# Exploring mutations in a minibinder for a Leclercia DUF3828 protein

The target is a DUF3828 domain-containing protein from Leclercia.

Target sequence: MKKRLAISLALLPFFTWAQPAQSPQDFITLLYNDDGVNLEQLYSPAMRNILHENIRVTPHDKVPYLNFNPLCGCQDGEVKLQKVSGVSPDKRGRHETVLQVFYTLSDERERTLILKLVPDGMSWKIDDFVYPEMGSLKMKLQEVSASLVKQASRKSS

Starting minibinder: MSEEERERRRRLYRWHGLPTPDYLYALAVRELGIPEEEAREAKEIMEDALDEGILDGYEIAAEELEELAEEEGSEAARVFLEAVREFLESR

Predicted structure:
């Protein structure tokens, strides 16, 4: 990644993953402070496609798997952001920014989740939510969608 | 449909990043400068269509918004329609 470009007097690596001007902490702060935010503009294309596929394969009169607020993994209540900490990057060489988010609900108990962000111009997009017990929302949605597709195939037989 | 059921659907739409009437109204008025009455008309059409469920409602909304855009020249309806079609066609 950076090895071959660190040697030259030439300009900084033009293919290097440039960080957006907005810090990921500021992005997350705005995200948690905006009641009623529509996440359509804030999801990465990959995450958005996974979410929309799950909607499309869910029977029309059934509640989709994501029937909770993804910013807390909870049904309702005011979510108060407490702090955001950096987490080590993914070792697979992907250019993700991973942050641990600490928040409280009305009971004032400290809770946490991991947000995975990807750069998008001057700002960020949400690529995944990782919860302490459920794990990756992205992976869970893919698993549920595959199961629903399988169920629909079995029903037609 | 009750107002409680509509509010629950609004949360579901936001959480999934689906285009919502409230978001598109705000986009049309605040960012695009479209008159509020025109944006409200498109919003109400979409809200009524979405009472029919998630996918069926978006398909109905696309049809009704297209009619409003073509027959009345509504710029708001075109803005709403583009977002709805993007969702429907991303399959």
């Amino acid at each position: 990644m950076k090895k071959r470009l660190a040697i030259s007097l030439a300009l900084l690596p033009f293919f290097t993953w440039a960080q957006p001007a907005q810090s990921p902490q500021d992005f997350i702060t705005l995200l948690y402070n905006d009641d009623g935010v529509n996440l359509e503009q804030l999801y990465s294309p990959a995450m958005r496609n996974i979410l929309h596929e799950n909607i499309r394969v869910t029977p029309h009169d059934k509640v989709p798997y994501l029937n909770f607020n993804p910013l807390c993994g909870c049904q309702d209540g005011e979510v108060k952001l407490q702090k955001v900490s950096g987490v080590s990057p993914d070792k697979r060489g992907r250019h993700e920014t991973v942050l641990q988010v600490f928040y409280t609900l009305s009971d004032e108990r400290e809770r946490t989740l991991i947000l995975k962000l990807v750069p998008d111009g001057m700002s960020w997009k949400i690529d995944d939510f990782v919860y302490p017990e459920m794990g990756s929302l992205k992976m869970k949605l893919q698993e549920v969608s595959a199961s629903l597709v399988k169920q629909a195939s079995r029903k037609s037989s | 449909m009750s107002e409680e059921e509509r509010e629950r659907r609004r949360r579901l739409y936001r959480w999934h990043g689906l285009p919502t009437p409230d978001y598109l109204y705000a986009l049309a008025v605040r960012e695009l400068g479209i008159p509020e009455e025109e944006a409200r008309e498109a919003k109400e059409i979409m809200e009524d269509a979405l009472d029919e469920g998630i996918l069926d409602g978006y398909e109905i909304a696309a049809e009704e918004l297209e009619e409003l855009a073509e027959e009345e020249g509504s710029e708001a309806a075109r803005v709403f329609l583009e977002a709805v079609r993007e969702f429907l066609e991303s399959r």

All structures and binding outcomes here were predicted in silico, not measured.

## R14L, H16W, L18E and L55H

The first variant combined R14L, H16W, L18E and L55H, for a large predicted loss. In the starting binder, Arg14 lay against target Gly36, His16 against Ile55, Pro64 and Leu66, Leu18 against His52, and Leu55 against His60. The variant could not be placed reliably on the target, and no single mutation could be blamed.

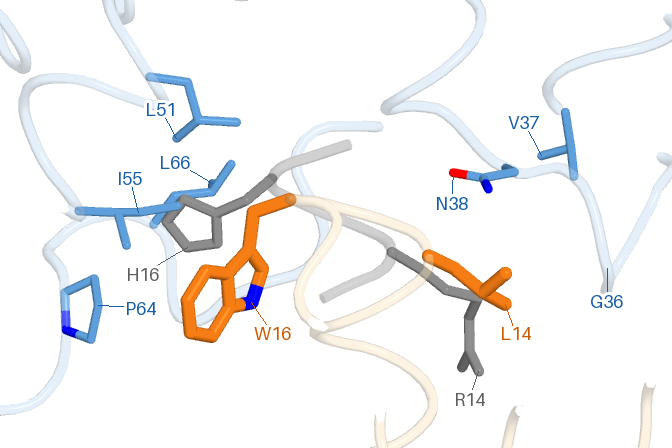
H16W and R14L near target Gly36, Asn38, Ile55 and Leu66, with old side chains in gray, new ones in orange and target residues in blue. Each close-up shows one of several predicted models, with close polar atoms joined by dashes; the text follows the consensus of the predictions, so the two can differ.

## W15Y and G17T

With W15Y and G17T, predicted affinity decreased sharply. Trp15, in the binder's first helix, had covered the target loop from Asn67 to Pro70, while the backbone of Gly17 hydrogen-bonded to target His52. No dependable binding arrangement remained. Tyrosine offers a smaller ring system, and threonine restricts a backbone that glycine leaves flexible, so either could have spoiled the fit.

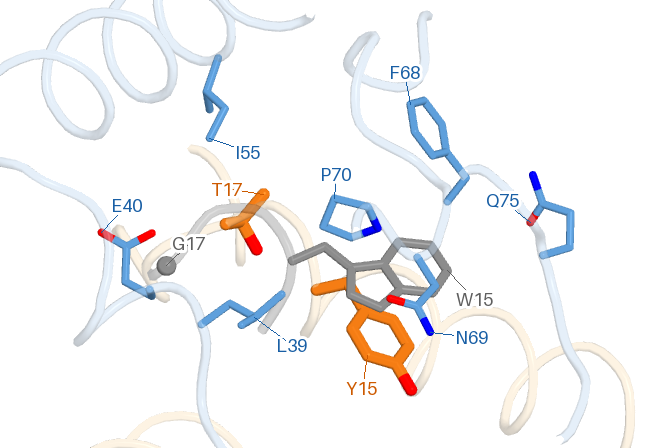
W15Y and G17T with target Leu39, Ile55, Phe68 and Pro70.

## L18A

L18A alone came out far behind in the prediction. Leu18, in the loop after the first helix, had rested against target His52. Trimming it to a methyl group left the binder's placement uncertain, suggesting that this nonpolar bulk helped anchor the interface.

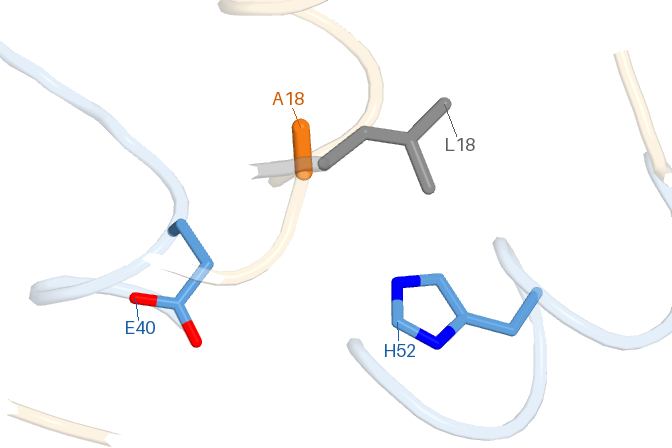
L18A beside target Glu40 and His52.

## H16N and Y23R

Pairing H16N with Y23R produced a large predicted gain. Asn16 kept the contacts with target Ile55 and Leu66, including a hydrogen bond to the Leu66 backbone, but gave up those with His52 and Pro64. In the second helix, Arg23 lay against target Asn38 and Gln41 as tyrosine had, and added a salt bridge to Glu40. That charge pairing was a plausible benefit, although neither mutation was tested alone. This variant became the baseline.

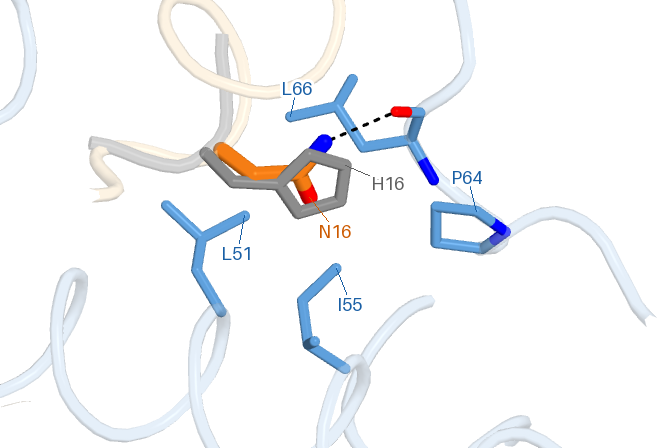
H16N among target Leu51, Ile55, Pro64 and Leu66.

## L27R, M46F, I60E and E72R

The combination of L27R, M46F, I60E and E72R was expected to enhance affinity. These positions, spread over the binder's second to fourth helices, had no persistent contact with the target before or after, so the contacts did not explain the gain. All four mutations joined the baseline.

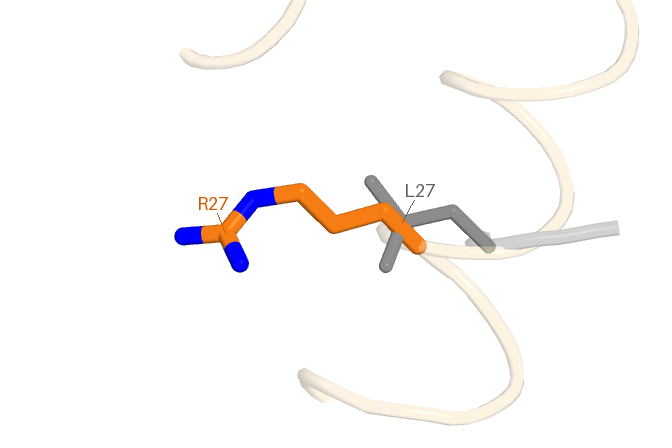
L27R, with no target residue close enough to be drawn.

## L12N, R14L, L88F and R91A

Predicted affinity fell steeply with L12N, R14L, L88F and R91A. Leu12 had leaned on target Pro64 and Asn67, whereas the shorter, polar Asn12 only grazed Asn67. Leu14 still met target Asn38 but lacked Arg14's hydrogen bonds to the Gly36 and Leu39 backbones. Binder positions 88 and 91 had merely brushed Arg56, making the first-helix changes the likelier cause.

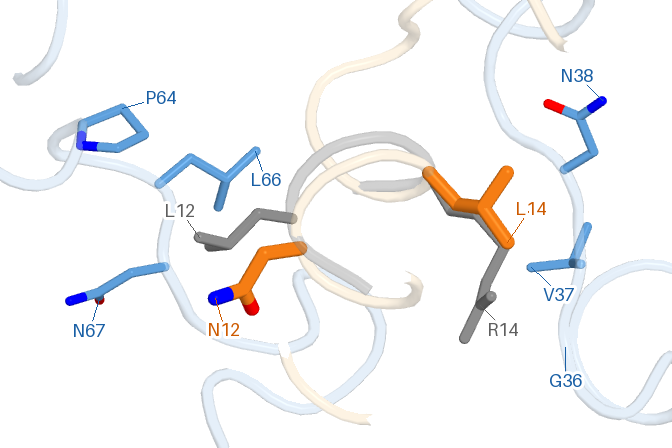
R14L and L12N with target Gly36, Asn38, Pro64 and Asn67.

## T20S, I54Y, V84I and S90E

The variant carrying T20S, I54Y, V84I and S90E came out behind in the prediction. Ser20 preserved threonine's hydrogen bond to target Asn38, and position 84 stayed off the interface. Tyr54 only skimmed target Pro64, where isoleucine had packed, and Glu90 hydrogen-bonded to His52 in place of serine's backbone bond to Arg56. Binder Leu55 also slipped off Arg56, so looser packing along the fourth helix may have contributed.

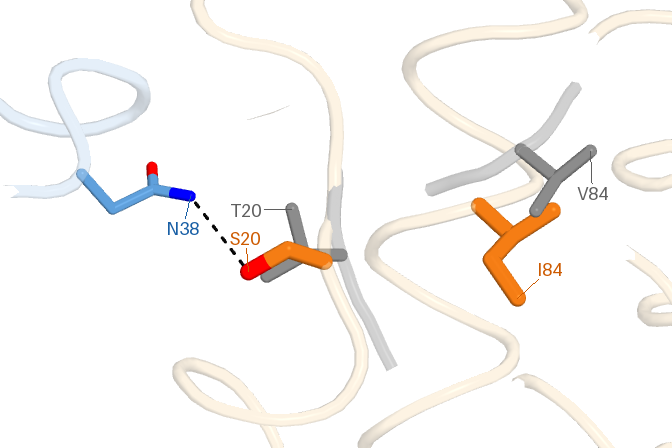
T20S and V84I, shown with target Asn38.

## G17D, L18F, P19F and L88F

Together, G17D, L18F, P19F and L88F gave a large predicted loss. Gly17 and Leu18 had engaged target His52, with Leu18 also reaching Ile55, while Pro19 and Leu88 were peripheral. The complex no longer settled into a trustworthy arrangement, perhaps because the loop could not accommodate a run of larger side chains.

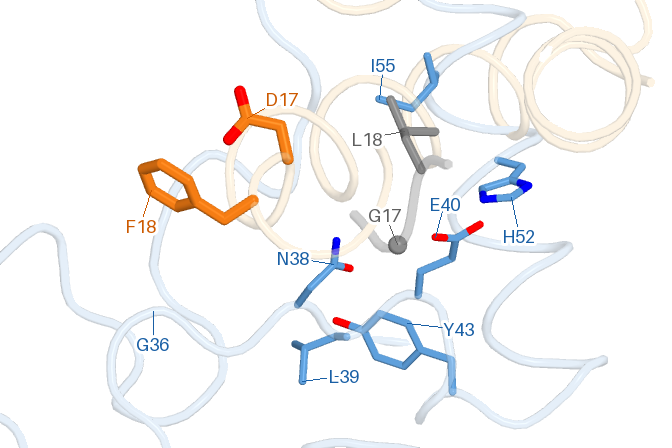
L18F and G17D, laid onto the earlier design's pose, near target Asn38, Glu40, His52 and Ile55.

## W15Q, P19N, D56S and R91Q

W15Q, P19N, D56S and R91Q were expected to reduce affinity greatly. They removed Trp15's broad contact with target Leu66 through Pro70 and the Asp56 side chain that had met target His60; Pro19 and Arg91 had made only glancing contact. No reliable binding mode emerged. Glutamine cannot supply tryptophan's flat surface, a likely but unisolated cause.

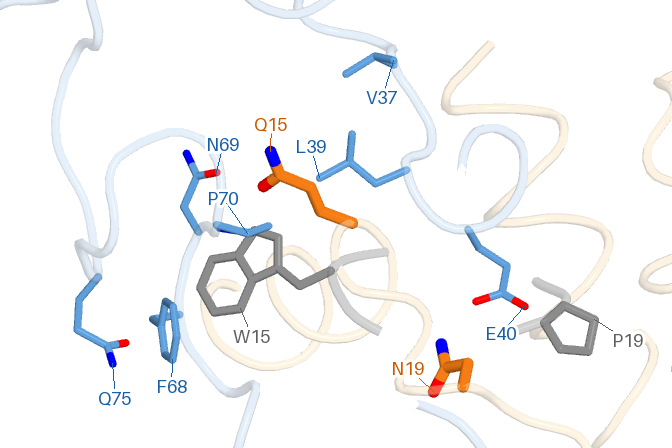
W15Q and P19N with target Leu39, Glu40, Phe68 and Pro70.

## A42I

Predicted affinity increased with A42I. Neither side chain at this third-helix position held on to the target, but contacts shifted elsewhere. The backbones of binder Asn16 and Leu18 gained hydrogen bonds to target His52 and Asn38, respectively, and Pro19 settled against Glu40. Meanwhile, Thr20 lost its bond to Asn38 and Arg23 left Gln41. The larger side chain may have adjusted the binder's internal packing. A42I entered the baseline, in which Arg27 now also formed a salt bridge with target Glu40.

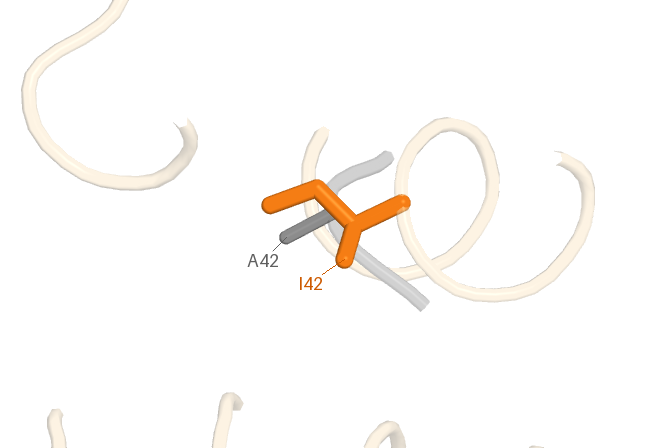
A42I, with no target residue near enough to appear.

## R27L, I54Y, L55E and F87Y

A large predicted loss followed R27L, I54Y, L55E and F87Y. Leu27 could not pair with target Glu40. Binder Ile54, Leu55 and Phe87 had all touched target Ile55, and none of their replacements did; positions 55 and 87 also lost Arg56. Adding polar groups around this nonpolar target side chain probably weakened the packing.

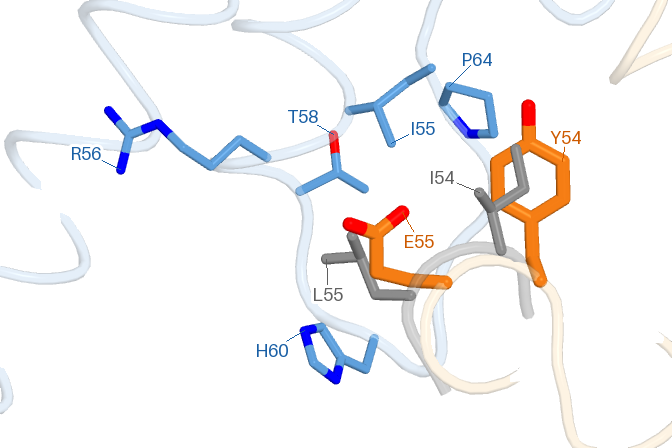
L55E and I54Y near target Ile55, Arg56, His60 and Pro64.

## R27I

R27I left predicted affinity essentially unchanged, and the baseline kept Arg27. The salt bridge to target Glu40 disappeared, as did hydrogen bonds from binder Arg14 and Leu18, while binder Arg8 gained a salt bridge to target Asp76. Arg27 thus appeared dispensable, perhaps because Arg23 already paired with Glu40 or because new contacts compensated.

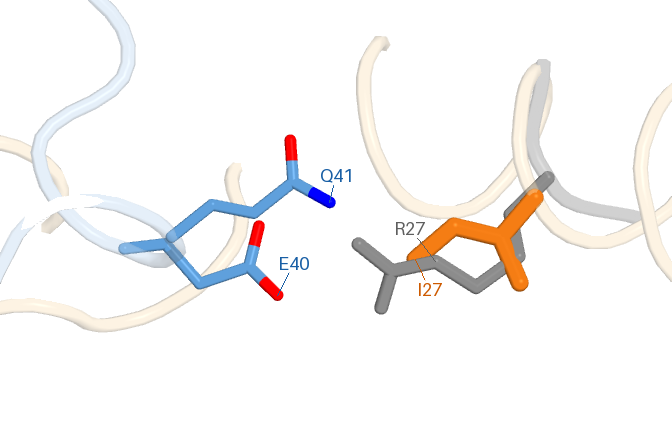
R27I beside target Glu40 and Gln41.

## F87H

On its own, F87H was expected to reduce affinity sharply. Phe87, in the last helix, had packed against target His52 and Ile55, with a backbone hydrogen bond to Arg56. Histidine kept His52 and hydrogen-bonded to Glu40, but lost Ile55 and Arg56. The new polar bond evidently did not make up for the nonpolar ring.

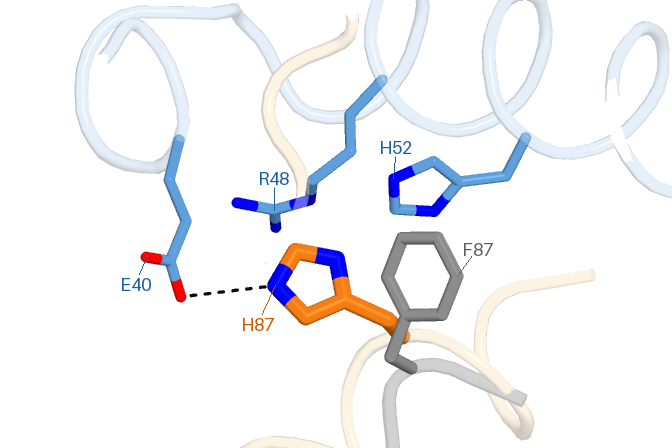
F87H with target Glu40, Arg48 and His52, the old binder laid onto the new pose.

## N16Y

The N16Y variant came out behind in the prediction. Tyrosine reached further, adding target Leu51, Asn54 and Pro64 and hydrogen-bonding to Asn54. However, the backbone bond to His52 vanished, and binder Leu12, Leu18 and Arg23 each lost a packing partner. The large ring may have won its own contacts by displacing its neighbors.

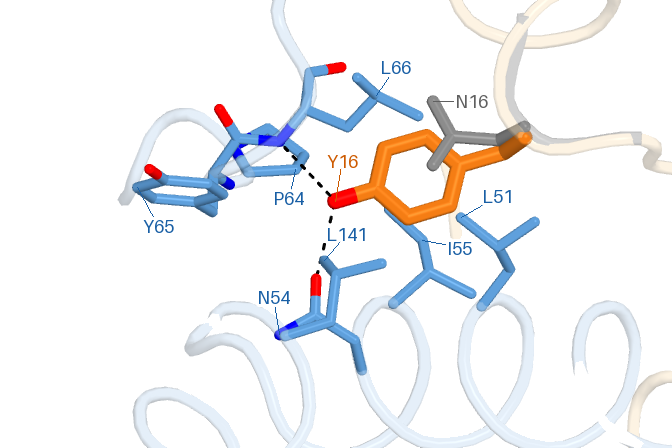
N16Y among target Leu51, Asn54, Ile55, Pro64 and Leu66.

## R27H and L55F

Predicted affinity decreased with R27H and L55F. His27 lost the salt bridge to target Glu40, while Phe55 retained Arg56 and His60 but no longer met target Ile55. Since R27I had been tolerated, the change at position 55 was the stronger suspect.

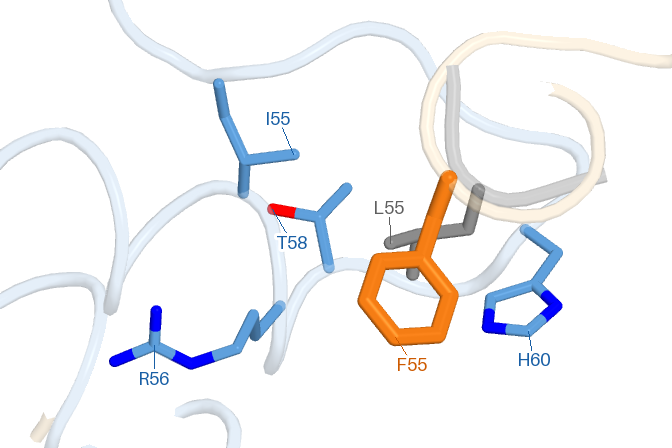
L55F near target Ile55, Arg56 and His60.

## L55Y

L55Y caused a large predicted loss. Leucine had nestled among target Ile55, Arg56 and His60, but tyrosine kept only Arg56. More distant contacts also went, including binder Leu12 against Pro64. As with phenylalanine, a rigid ring seemed to fit this site less well than a branched aliphatic side chain.

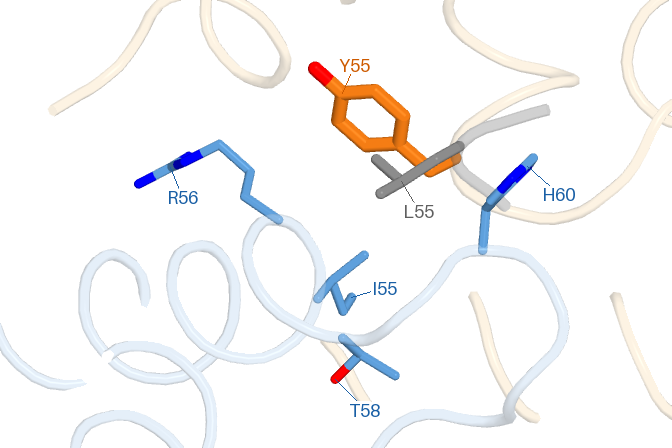
L55Y with target Ile55, Arg56, Thr58 and His60.

## R11I and P19K

With R11I and P19K, the binder came out far behind in the prediction. Ile11 could not replace arginine's salt bridge to target Asp76. Lys19, despite its complementary charge, hardly reached target Glu40, where proline had packed. Binder Arg14 also lost its hold on Gly36, Asn38 and Leu39. Either the missing charge or a less rigid loop could have been responsible.

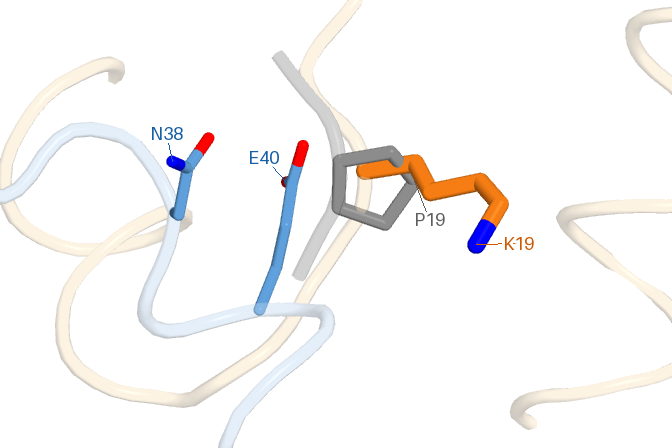
P19K beside target Asn38 and Glu40.

## R14Y, L18V, L55F and S90R

Combining R14Y, L18V, L55F and S90R decreased predicted affinity greatly. These replaced Arg14 beside target Gly36, shortened Leu18 against His52 and Ile55, enlarged binder Leu55, and added a positive charge near target Arg56. The resulting placement was too uncertain to read, though the loss echoed earlier variants at positions 14, 18 and 55.

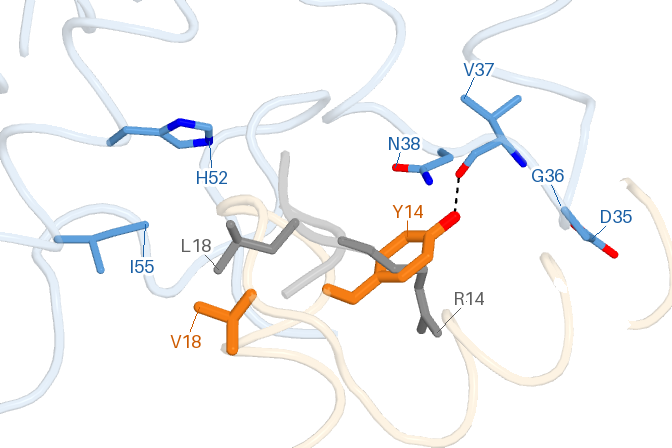
R14Y and L18V with target Gly36, Asn38, His52 and Ile55.

## The resulting design

The best design was the A42I variant, which also carried H16N, Y23R, L27R, M46F, I60E and E72R. It came out far ahead of the start in the prediction, with a confidently modelled interface.

Final sequence: MSEEERERRRRLYRWNGLPTPDRLYARAVRELGIPEEEAREIKEIFEDALDEGILDGYEEAAEELEELAEERGSEAARVFLEAVREFLESR

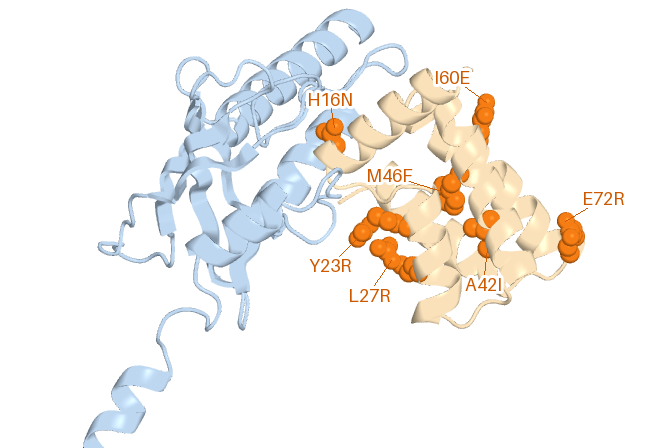
The final complex, with the target in pale blue, the binder in pale orange and side chains that differ from the start as orange spheres.

## What this target wants from a binder

The predictions favored nonpolar packing around target His52, Ile55, Arg56 and His60. Single mutations supported leucine at binder positions 18 and 55 and phenylalanine at 87, with Ile54 packing alongside. At position 16, compact asparagine, bonded to the target's Leu66 backbone, was preferred to tyrosine.

Combined mutations gave less direct support for Trp15 over target Leu66 through Pro70, Leu12 against Pro64, Arg14 beside Gly36, and Gly17 and Pro19 in the binder's loop. Arginines at 11 and 23 complemented target Asp76 and Glu40, whereas Arg27 was replaceable. Positions away from the interface also mattered, as Ile42 showed.

The predictions argued against shrinking Leu18, putting aromatic rings at 16 or 55, and making the side chains around target Ile55 more polar at 54, 55 or 87. Extra contacts at one position did not help when the surrounding fit was lost.